The target was the IIA subunit of a PTS lactose/cellobiose transporter from Actinomycetes, and the binder was an 83-residue minibinder. All structures and binding effects described here were predicted by computation, and none was measured in a laboratory.

Target sequence: MSTTPSQAPNDEAMKIIINAGKGRTDTYAALSAVAEGDFRRAGELLESADKSVSEAHVVHTDRIQQEASGEPTAYSMLFTHAEDTLMTAYGELRLVRKMLPIFENYETRLRALEEREVAQP

Starting binder sequence: GRKVKDMTTEEVASEDKNSVTVTMTIRFENEPDEIVVRVSVTRHPDGTFTGTVESRAEPRHANVARRLARFAGFEAMLWFLDQ

Folding the sequences together gives this model.
């Protein structure tokens, strides 16, 4: 820590980590909901994840602007970790969003096949 | 320090969708100076990628420019995932 540290960068780093983490939790929960065939709940969880990741992104953007306005008193390893966490959460969210309709389509097609088999034993 | 007016991100892709340039700019109030970082990524027919990073920033902003370059590169790669 520097001799006169500002707590604002550490507080912002923790906000980023916490909100990105919430987003990751909801993103993975959405995949679990897909595994259970609950696509409505999966969509709701992805919306929740998006809100959390977006909040983290706003905090990150604000911090970058604050650094540009003045020189930081110390480089924060915690803030670097927060950036990594945010990028990870954002990538995971976007990936799962693309996967959701693929699995939903498969579920629909599988159900149609199952209905044909029952109707024609 | 200087007061930031805004921070913007712009994505410009080639028409064949094999190249994207992500530009991140920080502008300051009452000053003409900017921090500008531009990352260009190109996908080649053999499946390889090449990229360039250009920045225009005063030396005191080098750490901010590096952070922007890292994020601009990440955004450029995500752009290809969305295609």
């Amino acid at each position: 820590m520097s001799t006169t540290p500002s707590q604002a960068p550490n507080d912002e780093a923790m906000k980023i980590i916490i909100n990105a983490g919430k987003g990751r939790t909801d993103t993975y929960a959405a995949l679990s909901a897909v595994a259970e065939g609950d696509f409505r709940r999966a969509g709701e969880l992805l919306e929740s994840a998006d809100k959390s990741v977006s909040e983290a992104h706003v905090v990150h953007t604000d911090r970058i602007q604050q650094e540009a306005s003045g020189e930081p008193t110390a480089y924060s390893m915690l803030f670097t970790h927060a950036e990594d966490t945010l990028m990870t959460a954002y990538g995971e969210l976007r990936l799962v969003r693309k996967m959701l309709p693929i699995f939903e389509n498969y579920e629909t097609r599988l159900r149609a096949l199952e209905e044909r088999e029952v109707a024609q034993p | 320090g200087r007061k930031v007016k805004d921070m913007t991100t712009e994505e410009v892709a080639s028409e064949d969708k094999n190249s994207v340039t992500v530009t991140m700019t920080i502008r300051f109030e009452n000053e003409p100076d900017e921090i500008v970082v531009r990352v260009s990524v190109t996908r080649h027919p053999d499946g390889t990628f090449t990229g360039t990073v250009e920045s225009r920033a005063e030396p005191r902003h080098a750490n901010v420019a590096r952070r922007l370059a890292r994020f601009a590169g990440f955004e450029a790669m995500l752009w290809f995932l969305d295609q």

The site was a largely helical surface running from target H57 to K98. The binder's helix lay across it, with F71 and F74 around target M87 and salt bridges to target E67, E83, D84 and R94. Binder loops and strands gathered around target Q65, A68 and S69. Every mutation below was made in the binder, and each trial was compared with the parent, the best design up to that point.

Trial 1 combined M7L, R60H and R67K. Binder M7 had rested on target I64 and Q65, while R60 had no steady partner. R67 had touched target I64, Y75 and F79 and formed salt bridges with target E67 and E83. Judged against the parent, the set conferred diminished predicted binding. The variant could not be placed reliably, leaving no contacts to show which mutation was responsible.

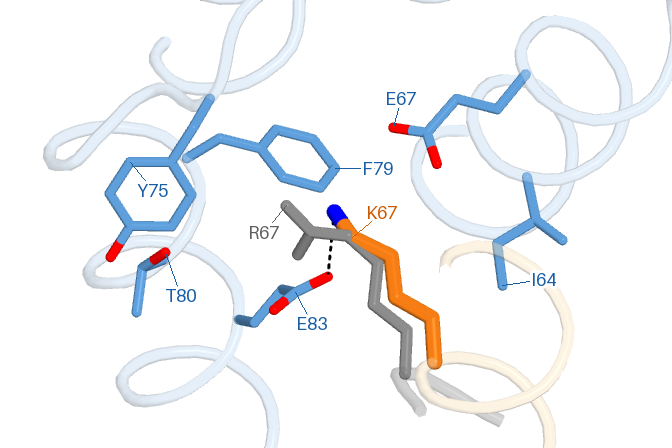
Binder R67K beside target I64, E67, Y75, F79 and E83, with the old side chain gray, the new one orange and target residues blue. The close-ups each come from a single predicted structure, whose polar contacts are dashed; the text follows the consensus of the predictions, so the two can differ.

Trial 2 made V4T, R66E and E75F. Binder V4 had lain against target Q65 and S69, with a backbone hydrogen bond to the latter. R66 had no stable contact, and E75 only grazed target R94. Honestly, the mutant looked like a step backward in the predictions. Its placement was uncertain. A more polar residue at position 4 or the altered charges on the helix may have contributed.

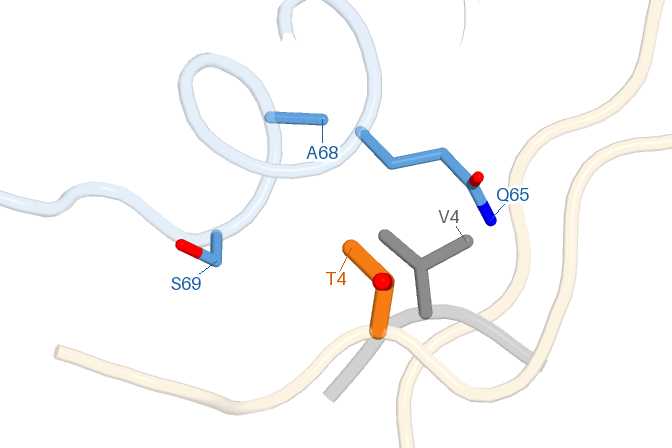
Binder V4T near target Q65, A68 and S69.

Trial 3 introduced F28W, H61F and F71W. Binder F28 and H61 had both leaned on target A68, and F71 on target H60, E83, L86 and M87. One would expect this variant to bind far more tightly, and it became the parent. W28 hydrogen-bonded to the backbone of target A68, and F61 stayed against that residue. W71 traded target E83 for H57 while keeping its other partners. Binder L68 gained target I64, and R70 lost target M87. Tryptophan offers a hydrogen-bond donor and a broad ring, which plausibly suited these spots, although no mutation was tested alone.

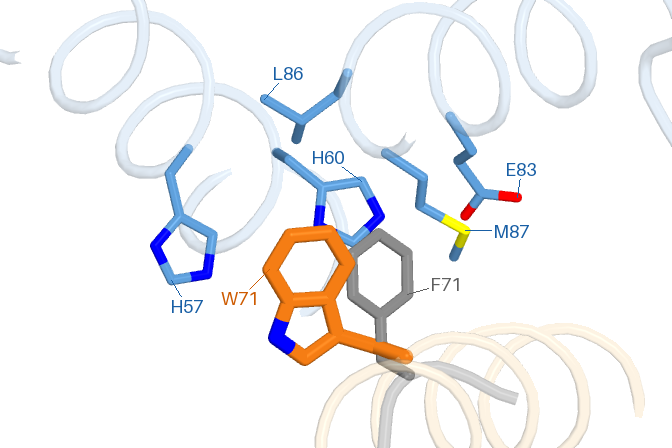
Binder F71W among target H57, H60, E83, L86 and M87.

Trial 4 paired M7I with W71L. Binder M7 had touched target T61, I64 and Q65, and W71 had covered target H57, H60, L86 and M87. The predicted effect on target engagement was a reduction. I7 merely brushed target I64 and Q65, and L71 retained only target H60 and M87. Both replacements probably lacked the reach of the originals.

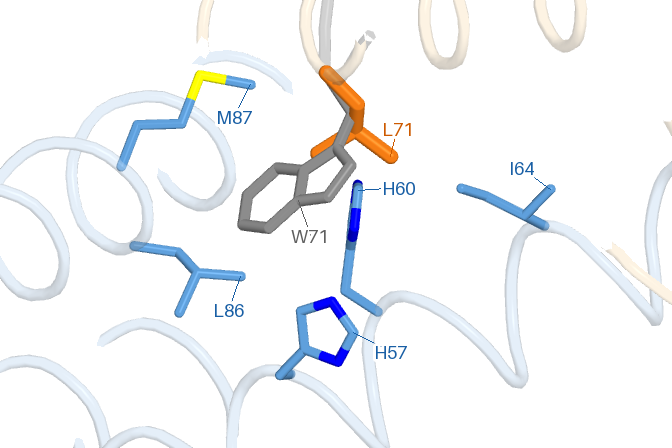
Binder W71L among target H57, H60, I64, L86 and M87.

Trial 5 tried R67E and F74L. Binder R67 had lain along target I64 and F79 and paired with target E67 and E83, while F74 sat on target M87 and Y90. Against the parent, the variant lost heavily on predicted affinity. No dependable complex emerged. A glutamate facing the target's glutamates would likely be repelled, and leucine would offer less surface than the ring it replaced.

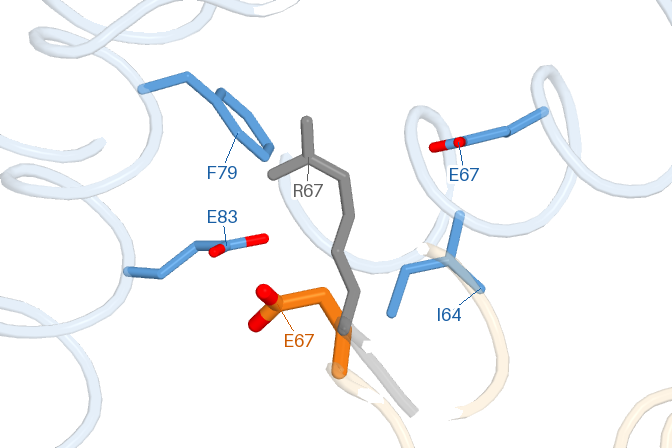
Binder R67E near target I64, E67, F79 and E83.

Trial 6 brought together F61Y, R67S and W71F. Binder F61 had touched target A68, R67 had bridged target E67 and E83, and W71 had spanned target H57, H60, L86 and M87. The computed outcome left the complex about as stable as before, and the parent was kept. Y61 still met target A68, S67 hydrogen-bonded to target E83, and F71 exchanged target H57 for E83. Binder L68 lost target I64. A positive charge at position 67 thus appeared dispensable here, perhaps because serine supplied a polar contact instead.

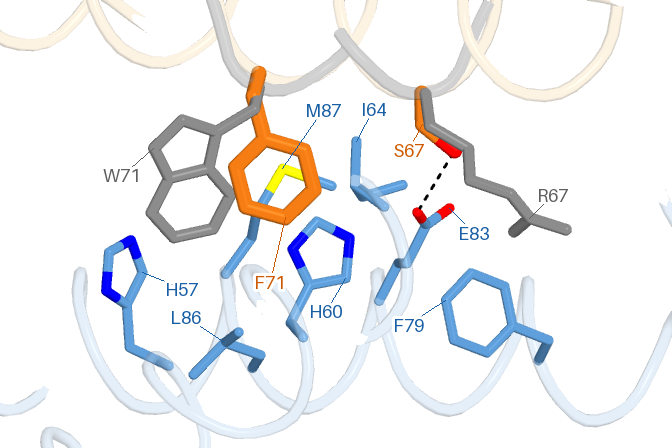
Binder W71F and R67S with target H57, H60, I64, F79, E83, L86 and M87.

Trial 7 made M7W, R67G and D82N. Binder M7 had rested on target T61, I64 and Q65, R67 had paired with target E67 and E83, and D82 with target R94 and K98. Relative to the parent, the set conferred greatly diminished predicted binding. The binder found no convincing position. Glycine can loosen a helix and has no side chain to bond with, while asparagine cannot form salt bridges, so several explanations were open.

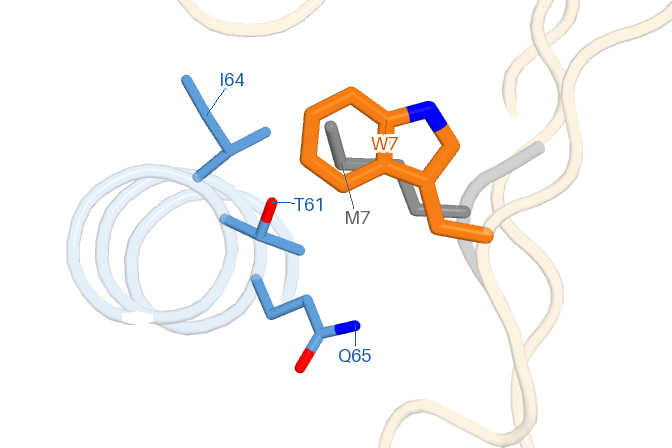
Binder M7W beside target T61, I64 and Q65.

Trial 8 combined V4P, N63V and L81I. Binder V4 had nestled against target Q65, A68 and S69, whereas N63 and L81 only skimmed target T73 and K98, respectively. As modelled, the mutant looked like a long step backward. Its docking was unresolved. Proline may have distorted the loop, and the two beta-branched replacements may have sat poorly in the helix.

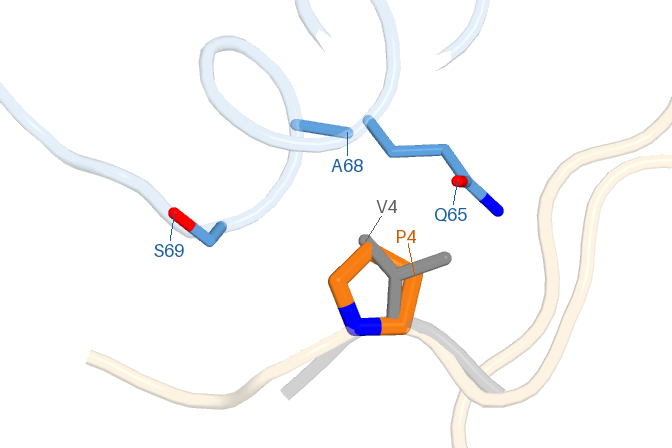
Binder V4P near target Q65, A68 and S69.

Trial 9 tested V4M, F74K and D82K. Binder V4 had touched target Q65, A68 and S69, F74 had lain on target M87 and Y90, and D82 had paired with target R94 and K98. One would expect the variant to bind much more weakly than the parent. No trustworthy arrangement was found. Plausibly, K74 put charge on a hydrophobic patch and K82 turned attraction into repulsion.

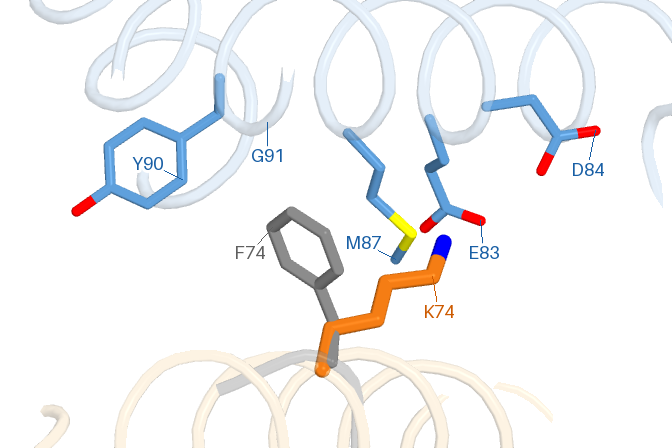
Binder F74K, with the variant laid onto the parent's pose, near target E83, D84, M87, Y90 and G91.

Trial 10 introduced F61W, R70E and F74L. Binder F61 had met target A68, R70 had formed salt bridges with target E83 and D84, and F74 had covered target M87 and Y90. Predicted target engagement fell sharply, and the binding geometry was left in doubt. Charge reversal opposite an acidic patch was a likely cause, though F74L had also been part of the loss in trial 5.

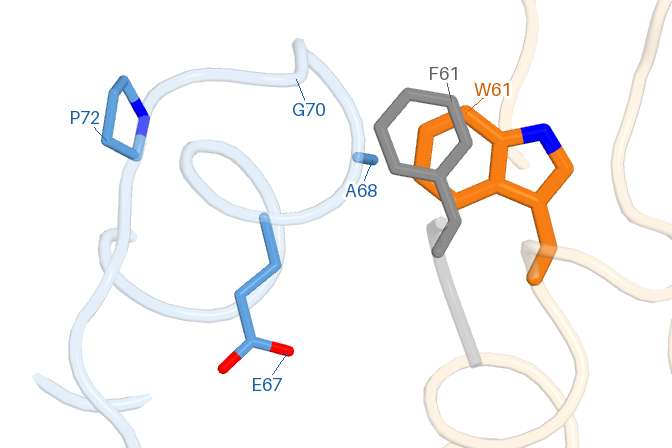
Binder F61W near target E67, A68, G70 and P72.

Trial 11 made V4Q, W28I and W71F. Binder V4 had sat against target Q65, A68 and S69, W28 had hydrogen-bonded to the backbone of target A68, and W71 had covered target H57, H60, L86 and M87. The variant lost to the parent by a wide margin on predicted affinity. It had no well-defined placement. Since W71F had been tolerated in trial 6, suspicion fell more on V4Q and on W28I, which removed the hydrogen-bond donor.

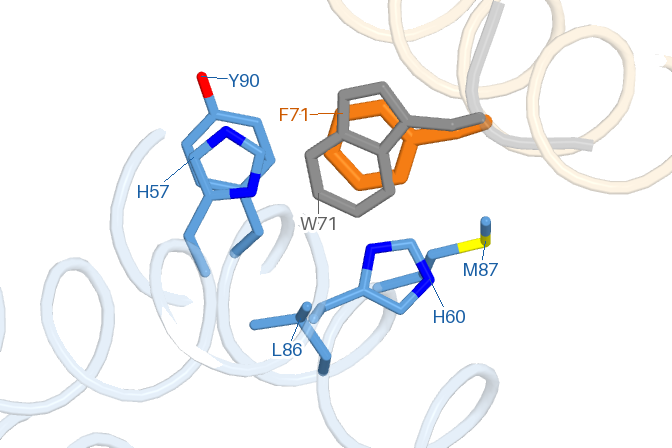
Binder W71F among target H57, H60, L86, M87 and Y90.

Trial 12 tried R2K, R60Y and R70L. Binder R2 had hydrogen-bonded through its backbone to target S69, R60 had no regular partner, and R70 had paired with target E83 and D84. The mutations were computed to destabilize the complex severely. No new contacts could be assigned. Lysine keeps the same backbone groups, so losing the salt bridges at position 70 seemed the likelier cause, consistent with trial 10.

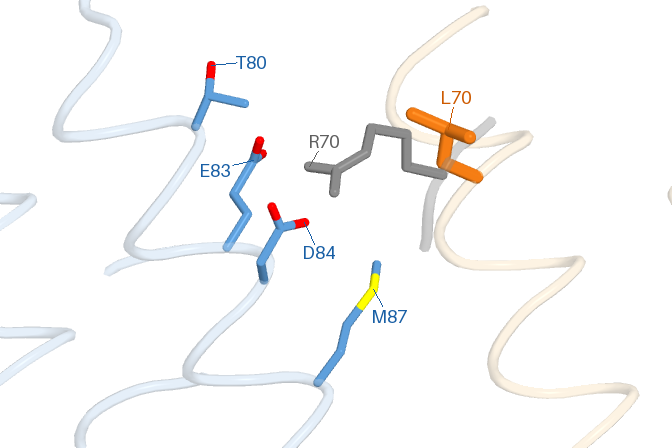
Binder R70L near target T80, E83, D84 and M87.

Trial 13 paired E11Q with R67K. Binder E11 had made no steady contact, while R67 had touched target I64 and F79 and bridged target E67 and E83. Judged against the parent, the pair conferred improved predicted binding, and both were carried forward. K67 kept target I64, F79 and the E67 salt bridge but gave up target E83. Binder R66 gained target Y75, and Q11 made no lasting contact. Lysine may have fitted this partly hydrophobic, partly acidic spot well, but R67K had also been in the weaker variant of trial 1, so the accompanying residues seemed to matter.

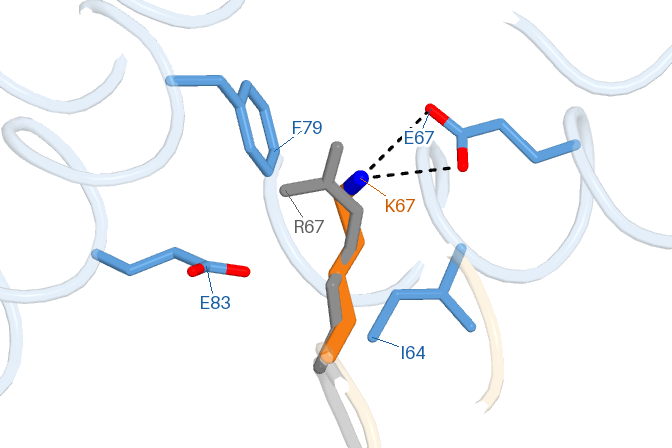
Binder R67K beside target I64, E67, F79 and E83.

Trial 14 combined N63D, L68P and D82I. Binder N63 had hydrogen-bonded to the backbone of target T73 and touched target Y75. L68 had met target I64, and D82 had paired with target R94 and K98. Honestly, the predictions made this mutant look like a major setback. It could not be positioned with any certainty. Proline probably disrupted the helix, and isoleucine could not replace the salt bridges.

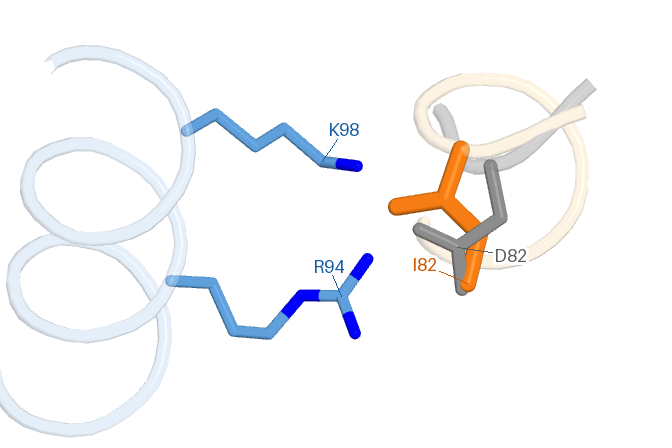
Binder D82I, with the variant laid onto the parent's pose, near target R94 and K98.

Trial 15 made V4N and D82E. Binder V4 had lain against target Q65, A68 and S69, with a backbone hydrogen bond to the last, and D82 had bridged target R94 and K98. One would expect far weaker binding from this variant. The modelled complex was unreliable. Because glutamate preserved the charge, the loss suggested that side-chain length mattered at position 82, that asparagine suited position 4 poorly, or both.

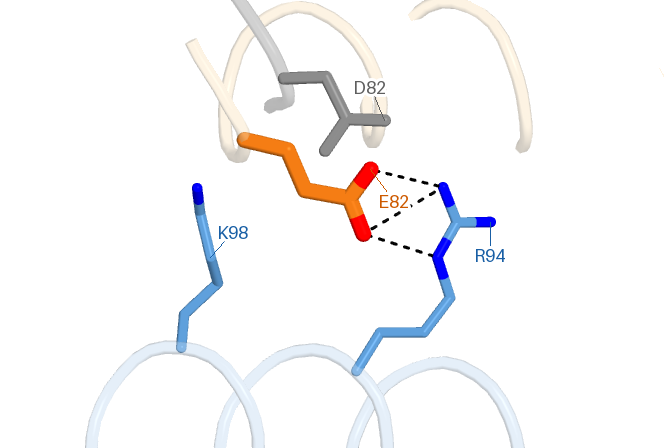
Binder D82E near target R94 and K98.

Trial 16 tested N63Y and W71M. Binder N63 had engaged target T73 and Y75, and W71 had spread over target H57, H60, L86 and M87. The predicted effect on target engagement was a steep drop. No credible binding mode appeared. As with leucine earlier, methionine may have been a poor substitute for a flat ring, though tyrosine could also have crowded the target's loop.

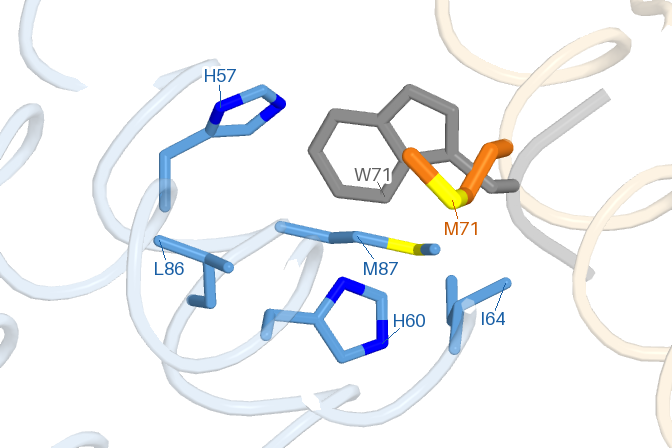
Binder W71M among target H57, H60, I64, L86 and M87.

Trial 17 introduced V4F, V64L and L78Q. Binder V4 had touched target Q65, A68 and S69, V64 had met target E67, and L78 had rested on target Y90 and R94. Against the parent, the variant lost on predicted affinity. L64 added target I64 and A68, but F4 lost target S69 and Q78 lost target Y90. Also gone were binder R2's backbone-to-backbone bond with target S69, M7's contact with target Q65 and D82's salt bridge to target K98. Loosening at both ends of the interface apparently outweighed the extra packing.

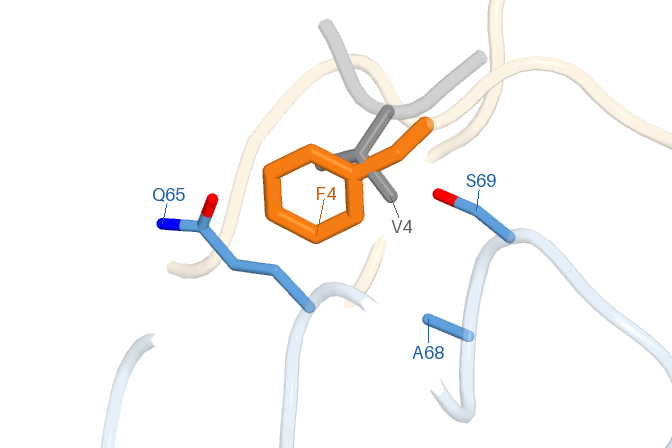
Binder V4F near target Q65, A68 and S69.

Trial 18 made S19A, M24Y and T25V in the binder's second strand, where none of the old residues had steadily touched the target. The computed outcome was a more stable complex, and the variant became the parent. The new residues made no steady target contacts either, so the interface did not explain the gain. Tyrosine and valine suit strands and may have firmed up the fold.

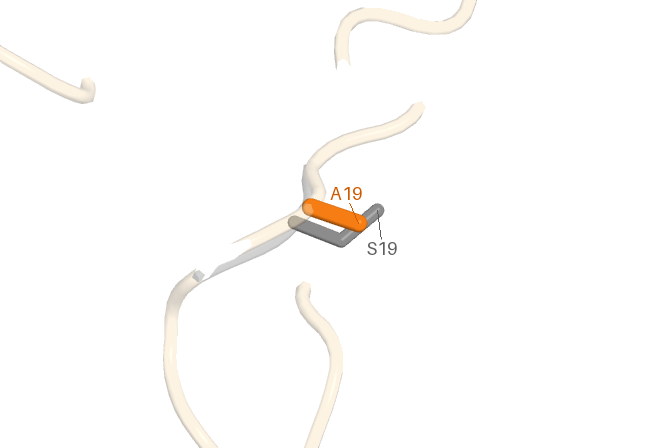
Binder S19A, with no target residue close enough to be drawn.

Trial 19 combined E31S and P32D in a loop with A65V in the helix. None of these binder positions had a regular target partner. Judged against the parent, the set conferred improved predicted binding and was kept. The replacements formed no steady contacts, while binder V4 lost its backbone bond to target S69 and R60 lost a contact with target P72. The contacts left this gain unexplained.

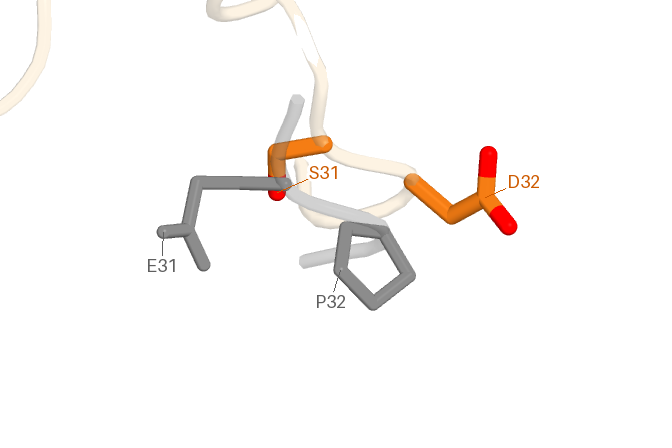
Binder E31S and P32D, with no target residue near enough to be drawn.

The trial 19 variant was the best overall, with a confidently modelled interface and far better predicted binding than the start. It carried F28W, H61F, F71W, E11Q, R67K, S19A, M24Y, T25V, E31S, P32D and A65V.

Final binder sequence: GRKVKDMTTEQVASEDKNAVTVTYVIRWENSDDEIVVRVSVTRHPDGTFTGTVESRAEPRFANVVRKLARWAGFEAMLWFLDQ

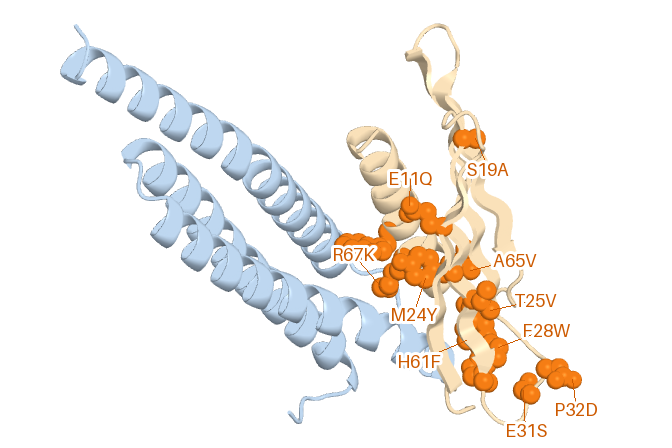
The whole final complex, with the target pale blue, the binder pale orange and side chains that differ from the start shown as orange spheres.

The predictions favored a binder helix with a hydrophobic face and matched charges alongside. Position 71 suited an aromatic ring, with tryptophan reaching target H57, H60, L86, M87 and Y90 in the final design. Binder F74 and L78 continued that face over target M87, Y90 and R94. The favored charges were R70 opposite target E83 and D84, D82 opposite target R94 and K98, and K67 beside target E67, although serine was tolerated there in one combination. Around target A68, the predictions favored W28 as a hydrogen-bond donor and an aromatic residue at binder position 61, with compact V4, long M7 and the backbone of R2 holding the neighboring target surface.

Because mutations always came in groups, these preferences remained inferences. The predictions argued against reversing the interface charges, putting proline or glycine in the helix, and replacing the rings at binder positions 28, 71 and 74 with nonaromatic side chains. They also favored leaving binder V4, R70 and D82 alone, since every variant that changed one of them was predicted to bind more weakly.